# Side-chain substitutions in a minibinder against a Flavobacterium META domain protein

A site that mixes nonpolar side chains with hydroxyls, amides and carboxylates poses a chemical problem: a binder must cover the greasy patches without leaving polar groups stripped of water and unpaired. Here such a site lay on the strands and loops of a META domain-containing protein from Flavobacterium, possibly a single domain of it. All structures were computer models, and effects on binding were predicted from them rather than measured.

Target sequence: MKKGIFSIFAAALALTSCSDDDNGNNANITVQALTNTITNQTWRVTSFTEDGIDHTSDFTGYNFTFDDNNTVSATNGTNTYSGIWTITEDDDDSDDSVDSSNPDFYIMFAEPETFTELTEDWDPIERTGNKVRLRHVSGGDGGTDYLTFERNAN

Starting 80-residue binder: MLSSEEFYEIVLEKLEEEGLEPPDGDYEEAPGQGDNKVLIFKDKDKKGMALARQKGDKIRIIYKDKNGNVYKFIIDLEEL

Predicted starting complex, target first:
């Protein structure tokens, strides 16, 4: 009987459980990892809420491209809008060694009015190969904004 | 209608009037909605950045300084 095959099969299962190498959890989002993610292909807004009010439909049909020269463009095939983006180290990470700080993700649009609402210094809270979730807490006593990009297929 | 150089100079003057340090790199033109002009200005080290859009007689400026503070201005060319 071929009992040795079961040992090989168990080792293969251990290898499949290691598929999370990209550190997609929120505590370890780095500038390099987030930049590599967002500059890969195009993205759509799948969720945008401001103080619990859903504005996602304002971005329907728009595909976002984040280029290496810190320009973001959004197009629906008819209209094209240009903005700036950057990802930088969080200045507050000089404190304790207990927590690591996530980077700041800046997005800026000057037009149209609905896109100016994306203009913010976003806190990344989730990154995978095809999803980036961002949060901003307004003014310290205001509400919380959430913005999610998902990568378009192919 | 302003040339890109005239538009750029107006944006620089506004930032200086506000006591802000304009980005030290050259401006770049970018696509805008319809006939709108869009300029992008960056520090050579890319820490400070500005985005400016002209729509008719109004200029909107969004400026991020080297510390990450974001400022927004509107200039009305008819009131100059």
């Amino acid at each position: 009987m071929k009992k040795g095959i079961f040992s090989i099969f168990a080792a293969a299962l251990a290898l499949t459980s290691c598929s999370d190498d990209d550190n997609g959890n929120n505590a370890n989002i780095t500038v390099q990892a987030l930049t590599n993610t967002i500059t890969n292909q195009t993205w759509r807004v799948t969720s945008f809420t401001e103080d619990g009010i859903d504005h996602t439909s304002d971005f329907t049909g728009y595909n976002f491209t984040f280029d290496d020269n810190n320009t973001v463009s959004a197009t629906n095939g008819t209209n094209t809008y240009s903005g700036i983006w950057t990802i930088t180290e969080d200045d507050d990470d000089s404190d304790d060694s207990v927590d690591s700080s996530n980077p700041d993700f800046y997005i800026m649009f000057a037009e149209p009015e609905t896109f100016t609402e994306l203009t913010e210094d976003w806190d990344p809270i989730e990154r995978t190969g095809n999803k980036v979730r961002l949060r901003h807490v307004s003014g310290g006593d205001g509400g919380t904004d959430y913005l999610t990009f998902e990568r378009n297929a192919n | 209608m302003l040339s890109s150089e005239e538009f750029y100079e107006i944006v620089l003057e506004k930032l200086e009037e506000e006591g802000l340090e304009p980005p030290d790199g050259d401006y770049e033109e970018a696509p805008g909605q319809g006939d709108n002009k869009v300029l992008i200005f960056k520090d050579k080290d890319k820490k400070g950045m500005a985005l400016a859009r002209q729509k008719g007689d109004k200029i909107r400026i969004i400026y991020k300084d080297k510390n990450g503070n974001v400022y927004k201005f509107i200039i009305d060319l008819e009131e100059l």

Initially, the binder's strands lay against target I84, T86, Y106 and M108, with polar contacts to target N69, N70, S82, E111 and E113. Each step modified the working design, the best found up to that point. Residues belong to the binder unless assigned to the target.

## Step 1: E16->R

E16, in the first helix, had no stable contact with the target. With E16->R, predicted binding improved, and the substitution was kept. The arginine made no stable contact either, although L51 now packed against target G83. The charge reversal may have acted indirectly; the contacts offered no clear explanation.

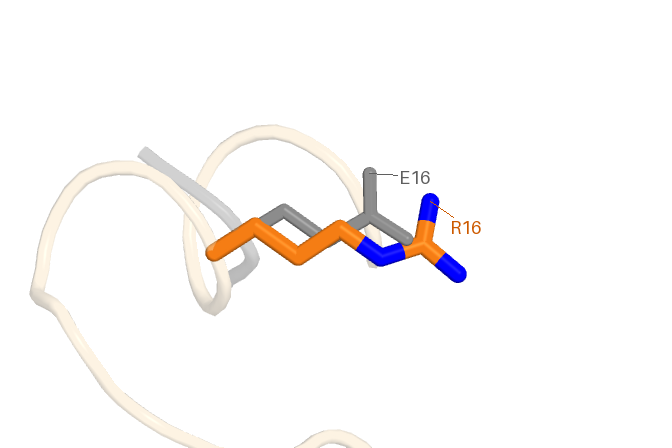
E16->R, with the old side chain in gray and the new in orange; target residues, blue in the close-ups, were too distant to draw. Only one of the repeated predictions is pictured each time, with dashes for its possible hydrogen bonds; the text follows the consensus of the predictions, so the two can differ.

## Step 2: K64->R

K64, on the third strand, lay against target T86, Y106 and M108. The K64->R form was predicted to perform far worse than the working design. Arginine retained target Y106 and M108 but lost T86, and L51 left target G83. The broader guanidinium group may have fitted poorly in these surroundings.

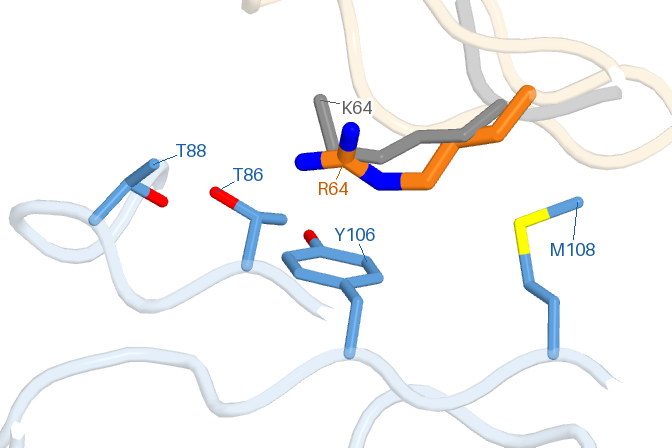
K64->R near target T86, T88, Y106 and M108.

## Step 3: Q33->S

The loop residue Q33 rested on target Y81 and formed a backbone hydrogen bond with target E111. With Q33->S applied, modelled binding was sharply reduced. Serine preserved both contacts, which left the loss unexplained, though its shorter side chain may have covered less surface.

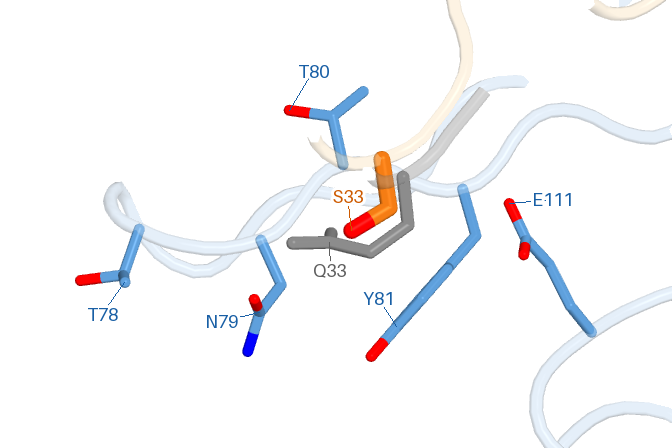
Q33->S near target N79, T80, Y81 and E111.

## Step 4: V70->T

V70, on the fourth strand, packed against target Y106. With V70->T, predicted binding weakened. Threonine only grazed that tyrosine, and L51 lost target G83. The two side chains are similar in shape, so the likely cost was placing a hydroxyl where a methyl group had suited the aromatic ring.

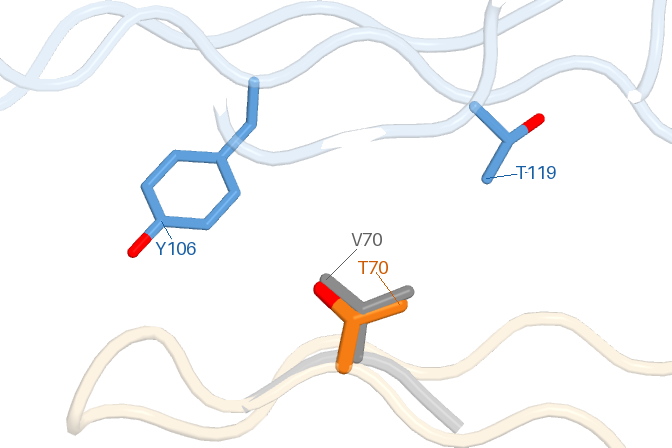
V70->T near target Y106 and T119.

## Step 5: K42->M

K42, on the first strand, hydrogen-bonded to target N69, including its backbone. The K42->M form was predicted to outperform the working design and replaced it. Methionine settled against target N70 and T86, and the binder shifted. E28 reached target N69, A30 reached target T71, and Q33 paired its backbone with that of target T80, while Q33 and N36 gave up hydrogen bonds to target E111. An uncharged, flexible chain probably packed here without the cost of desolvating an amine.

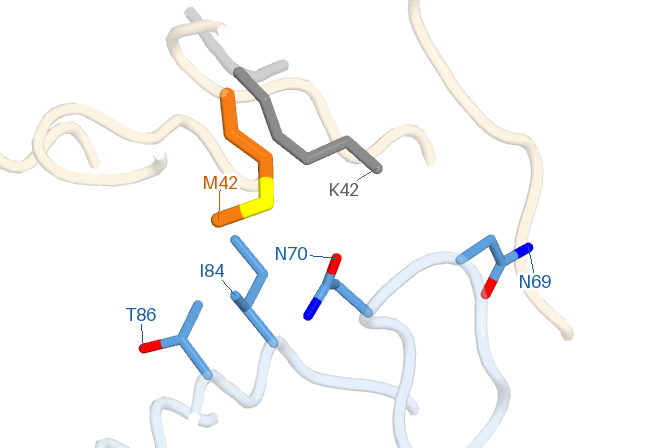
K42->M near target N69, N70, I84 and T86.

## Step 6: A30->V/R53->N

A30, in a loop, touched target T71, while R53, on the second strand, packed against target E111 and formed a salt bridge with it. With A30->V/R53->N applied, computed binding was reduced. The binder adopted a different pose, with V30 brushing target T86 and T88, and N53 against target I84. Neither substitution could be blamed individually.

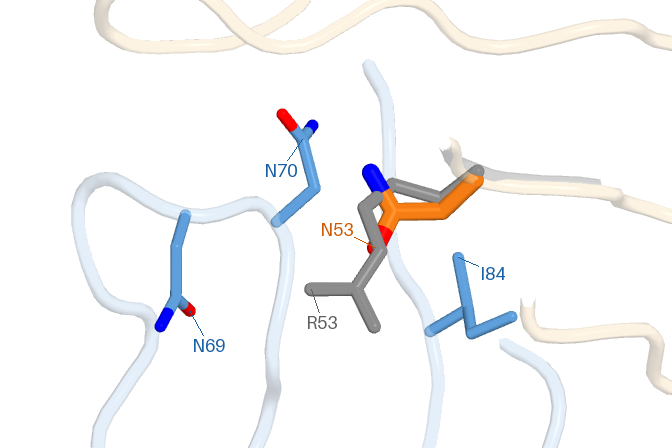
R53->N near target N69, N70 and I84, with the old binder superposed on the new pose.

## Step 7: P31->H

The loop residue P31 lay against target S73 and made a backbone hydrogen bond with target S82. With P31->H, predicted binding weakened greatly. The binder docked differently, leaving histidine in faint contact with another region, including target D121, H136 and S138. Proline's ring had probably held the loop in a shape suited to the original site.

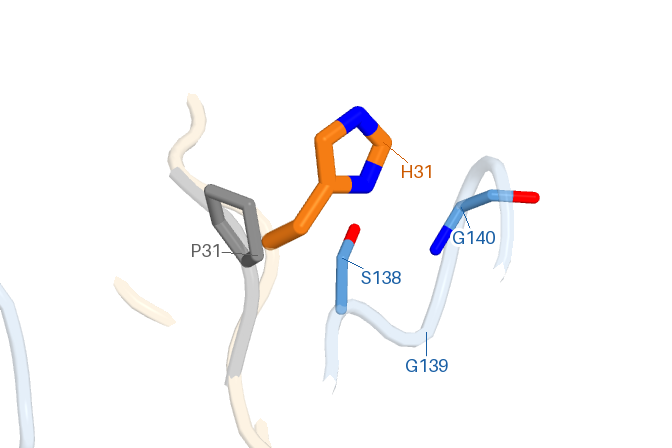
P31->H near target S138, G139 and G140, with the old binder superposed on the new pose.

## Step 8: K47->R/K64->R

K47, in a loop, had no persistent target contact, and K64 touched target Y106 and M108. The K47->R/K64->R form was predicted to fall far below the working design. R47 skimmed target N69 and N70, while R64 kept target Y106 and hydrogen-bonded to target T86. The binder shifted, regaining hydrogen bonds to target E111 but losing packing from E28, A30 and M42. That exchange may have been costly, though the two substitutions were not separated in this background.

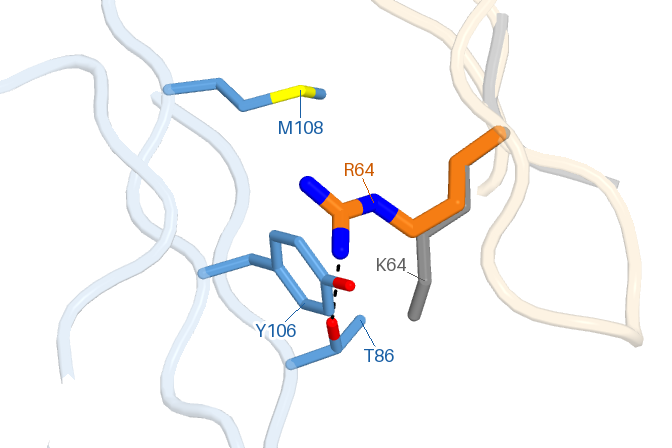
K64->R near target T86, Y106 and M108, with the old binder superposed on the new pose.

## Step 9: M42->F

M42 packed against target N70 and T86. With M42->F applied, modelled binding was greatly reduced. Phenylalanine kept target N70 but traded T86 for I84, while E28 lost target N69 and K46 lost target T86. A rigid ring probably could not follow the surface as methionine had.

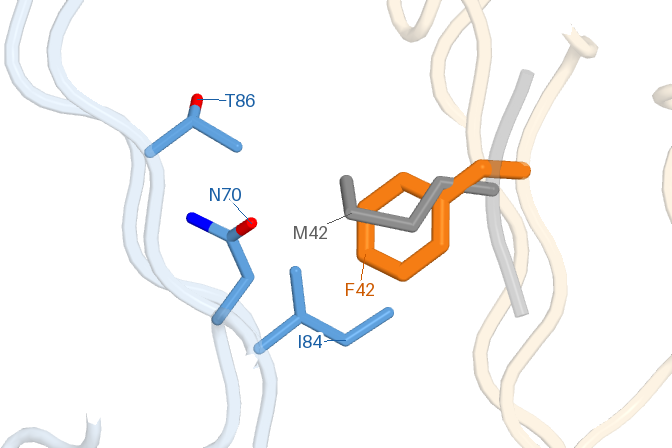
M42->F near target N70, I84 and T86.

## Step 10: R53->V/K64->R

R53 held its salt bridge to target E111, and K64 lay against target Y106 and M108. With R53->V/K64->R, predicted binding improved, and both substitutions were carried forward. V53 only brushed target A110 and E111, R64 packed against target Y106, and L51 regained target G83. The salt bridge thus appeared dispensable. Both earlier R64 variants had retained R53, so valine may have allowed a seating that accommodated R64, but R53->V was never examined alone.

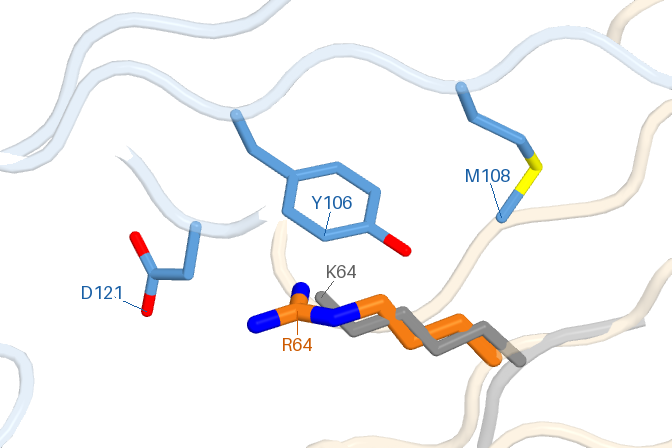
K64->R near target Y106, M108 and D121.

## Step 11: E28->L/K72->F

The loop residue E28 rested against target N69, whereas K72, on the fourth strand, made no lasting target contact. The E28->L/K72->F form was predicted to perform on a par with the working design and was not adopted. Leucine kept the contact with target N69, phenylalanine found no steady partner, and K47 gained a salt bridge to target D91. The packing at position 28 apparently did not require a carboxylate.

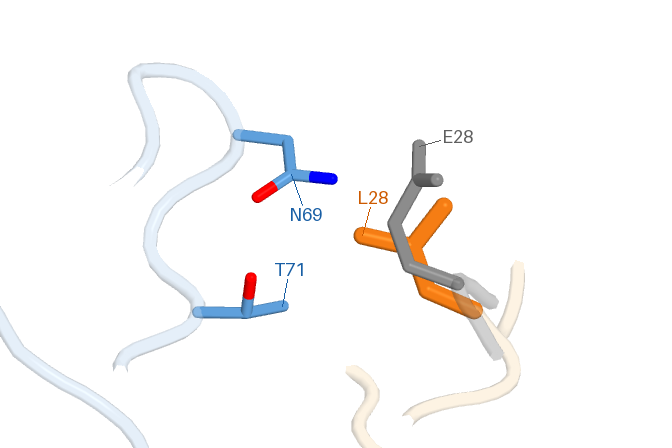
E28->L near target N69 and T71.

## Step 12: I62->A

I62, on the third strand, packed against target M108 and A110. With I62->A applied, computed binding was roughly maintained, and the working design stayed unchanged. Alanine still touched target M108 but lost A110, while K46 gained target T86. The larger side chain seemingly added little, perhaps because L51 covered the same target residues.

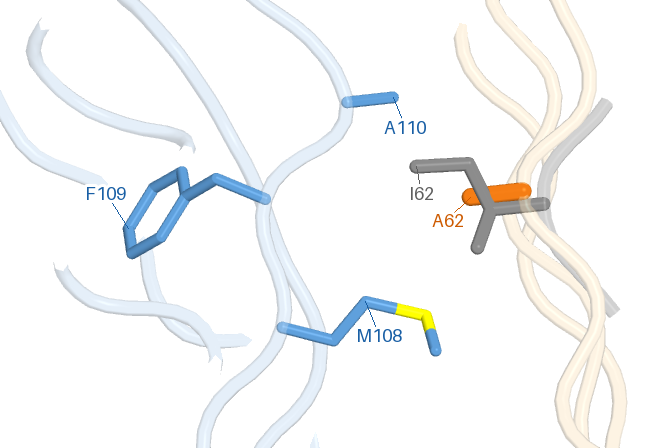
I62->A near target M108, F109 and A110.

## Step 13: A30->Y

A30 now made only glancing contact with target T71 and S82. With A30->Y, predicted binding weakened substantially. Tyrosine hydrogen-bonded to target N69 and lay against T71, and R64 gained a salt bridge to target D121. However, Q33 lost a hydrogen bond to the target T80 backbone, and packing loosened at K46 and L51. The bulky ring probably disturbed more than it added.

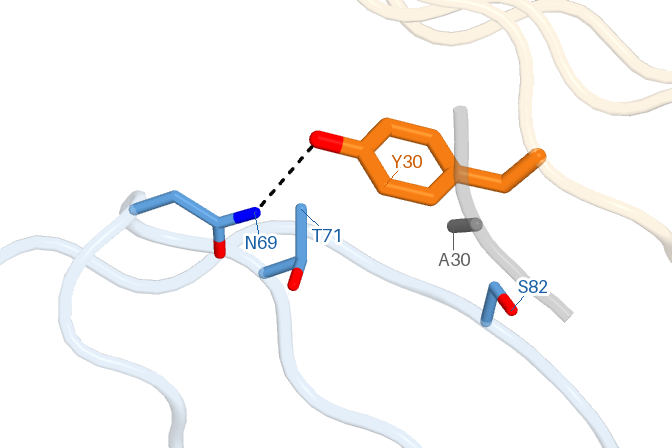
A30->Y near target N69, T71 and S82.

## Step 14: M49->L/K55->R

On the second strand, M49 spanned target I84, Y106 and M108, while K55 had no stable target contact. The M49->L/K55->R form was predicted to perform far worse than the working design. R55 formed a salt bridge with target E111, but L49 scarcely reached target I84. The binder shifted, and Q33, I40 and M42 each lost a contact. The new ion pair apparently could not offset the lost packing.

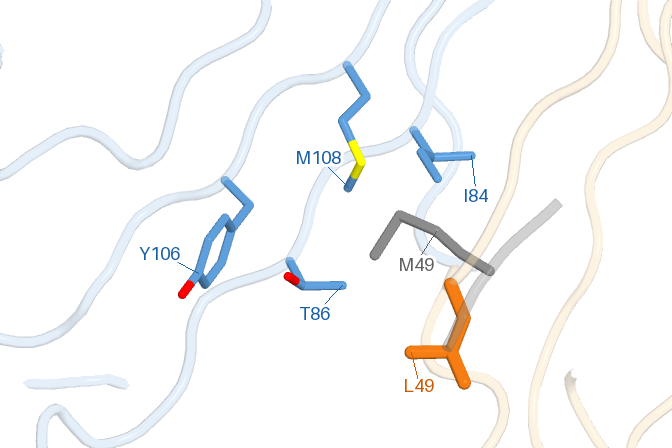
M49->L near target I84, T86, Y106 and M108.

## Step 15: M49->L

Here M49, with its contacts to target I84, Y106 and M108, was substituted alone. With M49->L applied, modelled binding was severely reduced. Leucine again only grazed target I84, and the shifted binder lost Q33 contacts with target N79 and T80. This substitution was therefore sufficient for a large predicted loss, probably because branched leucine lacked methionine's reach.

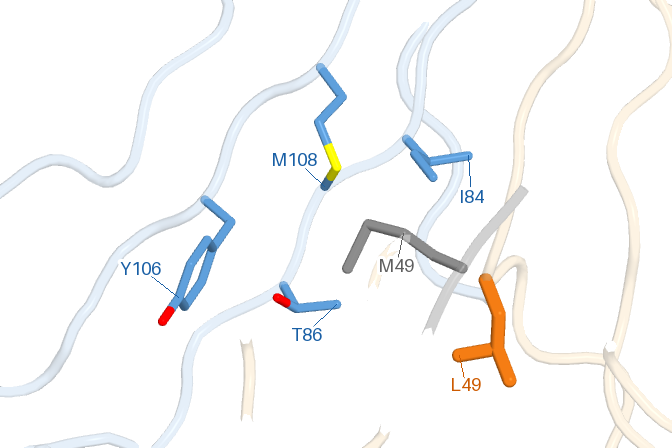
M49->L alone, near target I84, T86, Y106 and M108.

## Step 16: M42->L

M42 lay across target N70 and T86. With M42->L, predicted binding weakened greatly. Leucine held no stable contact, and the binder shifted, breaking hydrogen bonds from Q33 to target T80 and from K46 to target N70. Together with the phenylalanine result, this suggested that hydrophobicity alone was insufficient and that a slender, flexible chain fitted best.

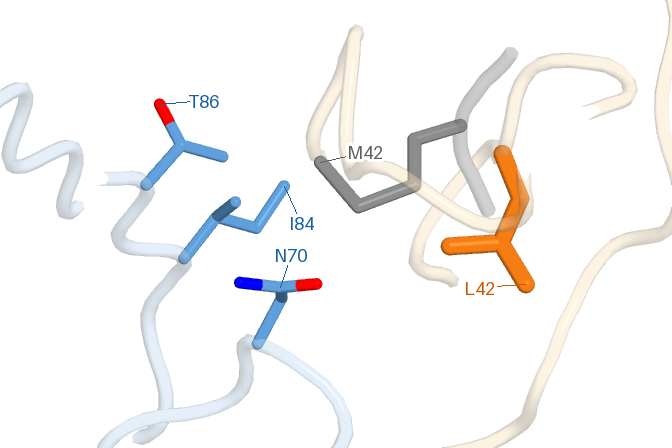
M42->L near target N70, I84 and T86.

## The final design and the site's preferences

The best design, from step 10, carried E16->R/K42->M/R53->V/K64->R. It was predicted to bind far better than the starting design, with a confidently modelled interface.

Final binder sequence: MLSSEEFYEIVLEKLREEGLEPPDGDYEEAPGQGDNKVLIFMDKDKKGMALAVQKGDKIRIIYRDKNGNVYKFIIDLEEL

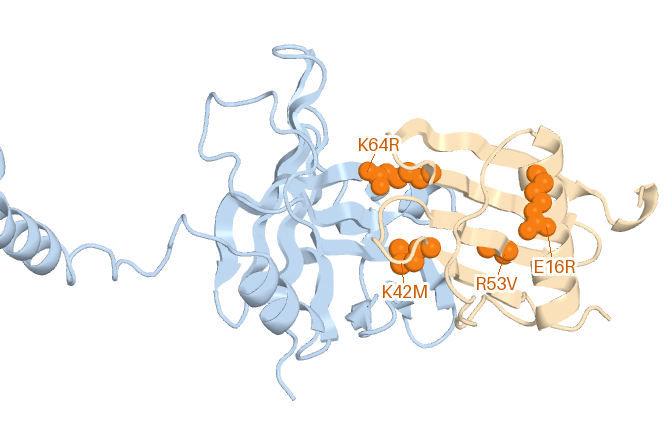
The final complex, with the target in pale blue, the binder in pale orange and the substituted side chains as orange spheres.

The predictions favored long, unbranched, nonpolar side chains at two positions: M49 across target I84, Y106 and M108, and M42 against target N70 and T86. I40 and L51 extended this packing around target G83 and I84, and position 70 preferred valine to threonine. In the loop, the models favored a small residue at 30, proline at 31 against target S82, and glutamine at 33, hydrogen-bonded to target N79 and T80. Position 62 tolerated alanine and position 28 leucine, while R64 was favorable only alongside V53.

The substitutions to avoid, by these predictions, were leucine at either methionine position, aromatic rings at 30, 31 or 42, and serine at 33. Added salt bridges and hydrogen bonds did not rescue designs that had lost packing elsewhere.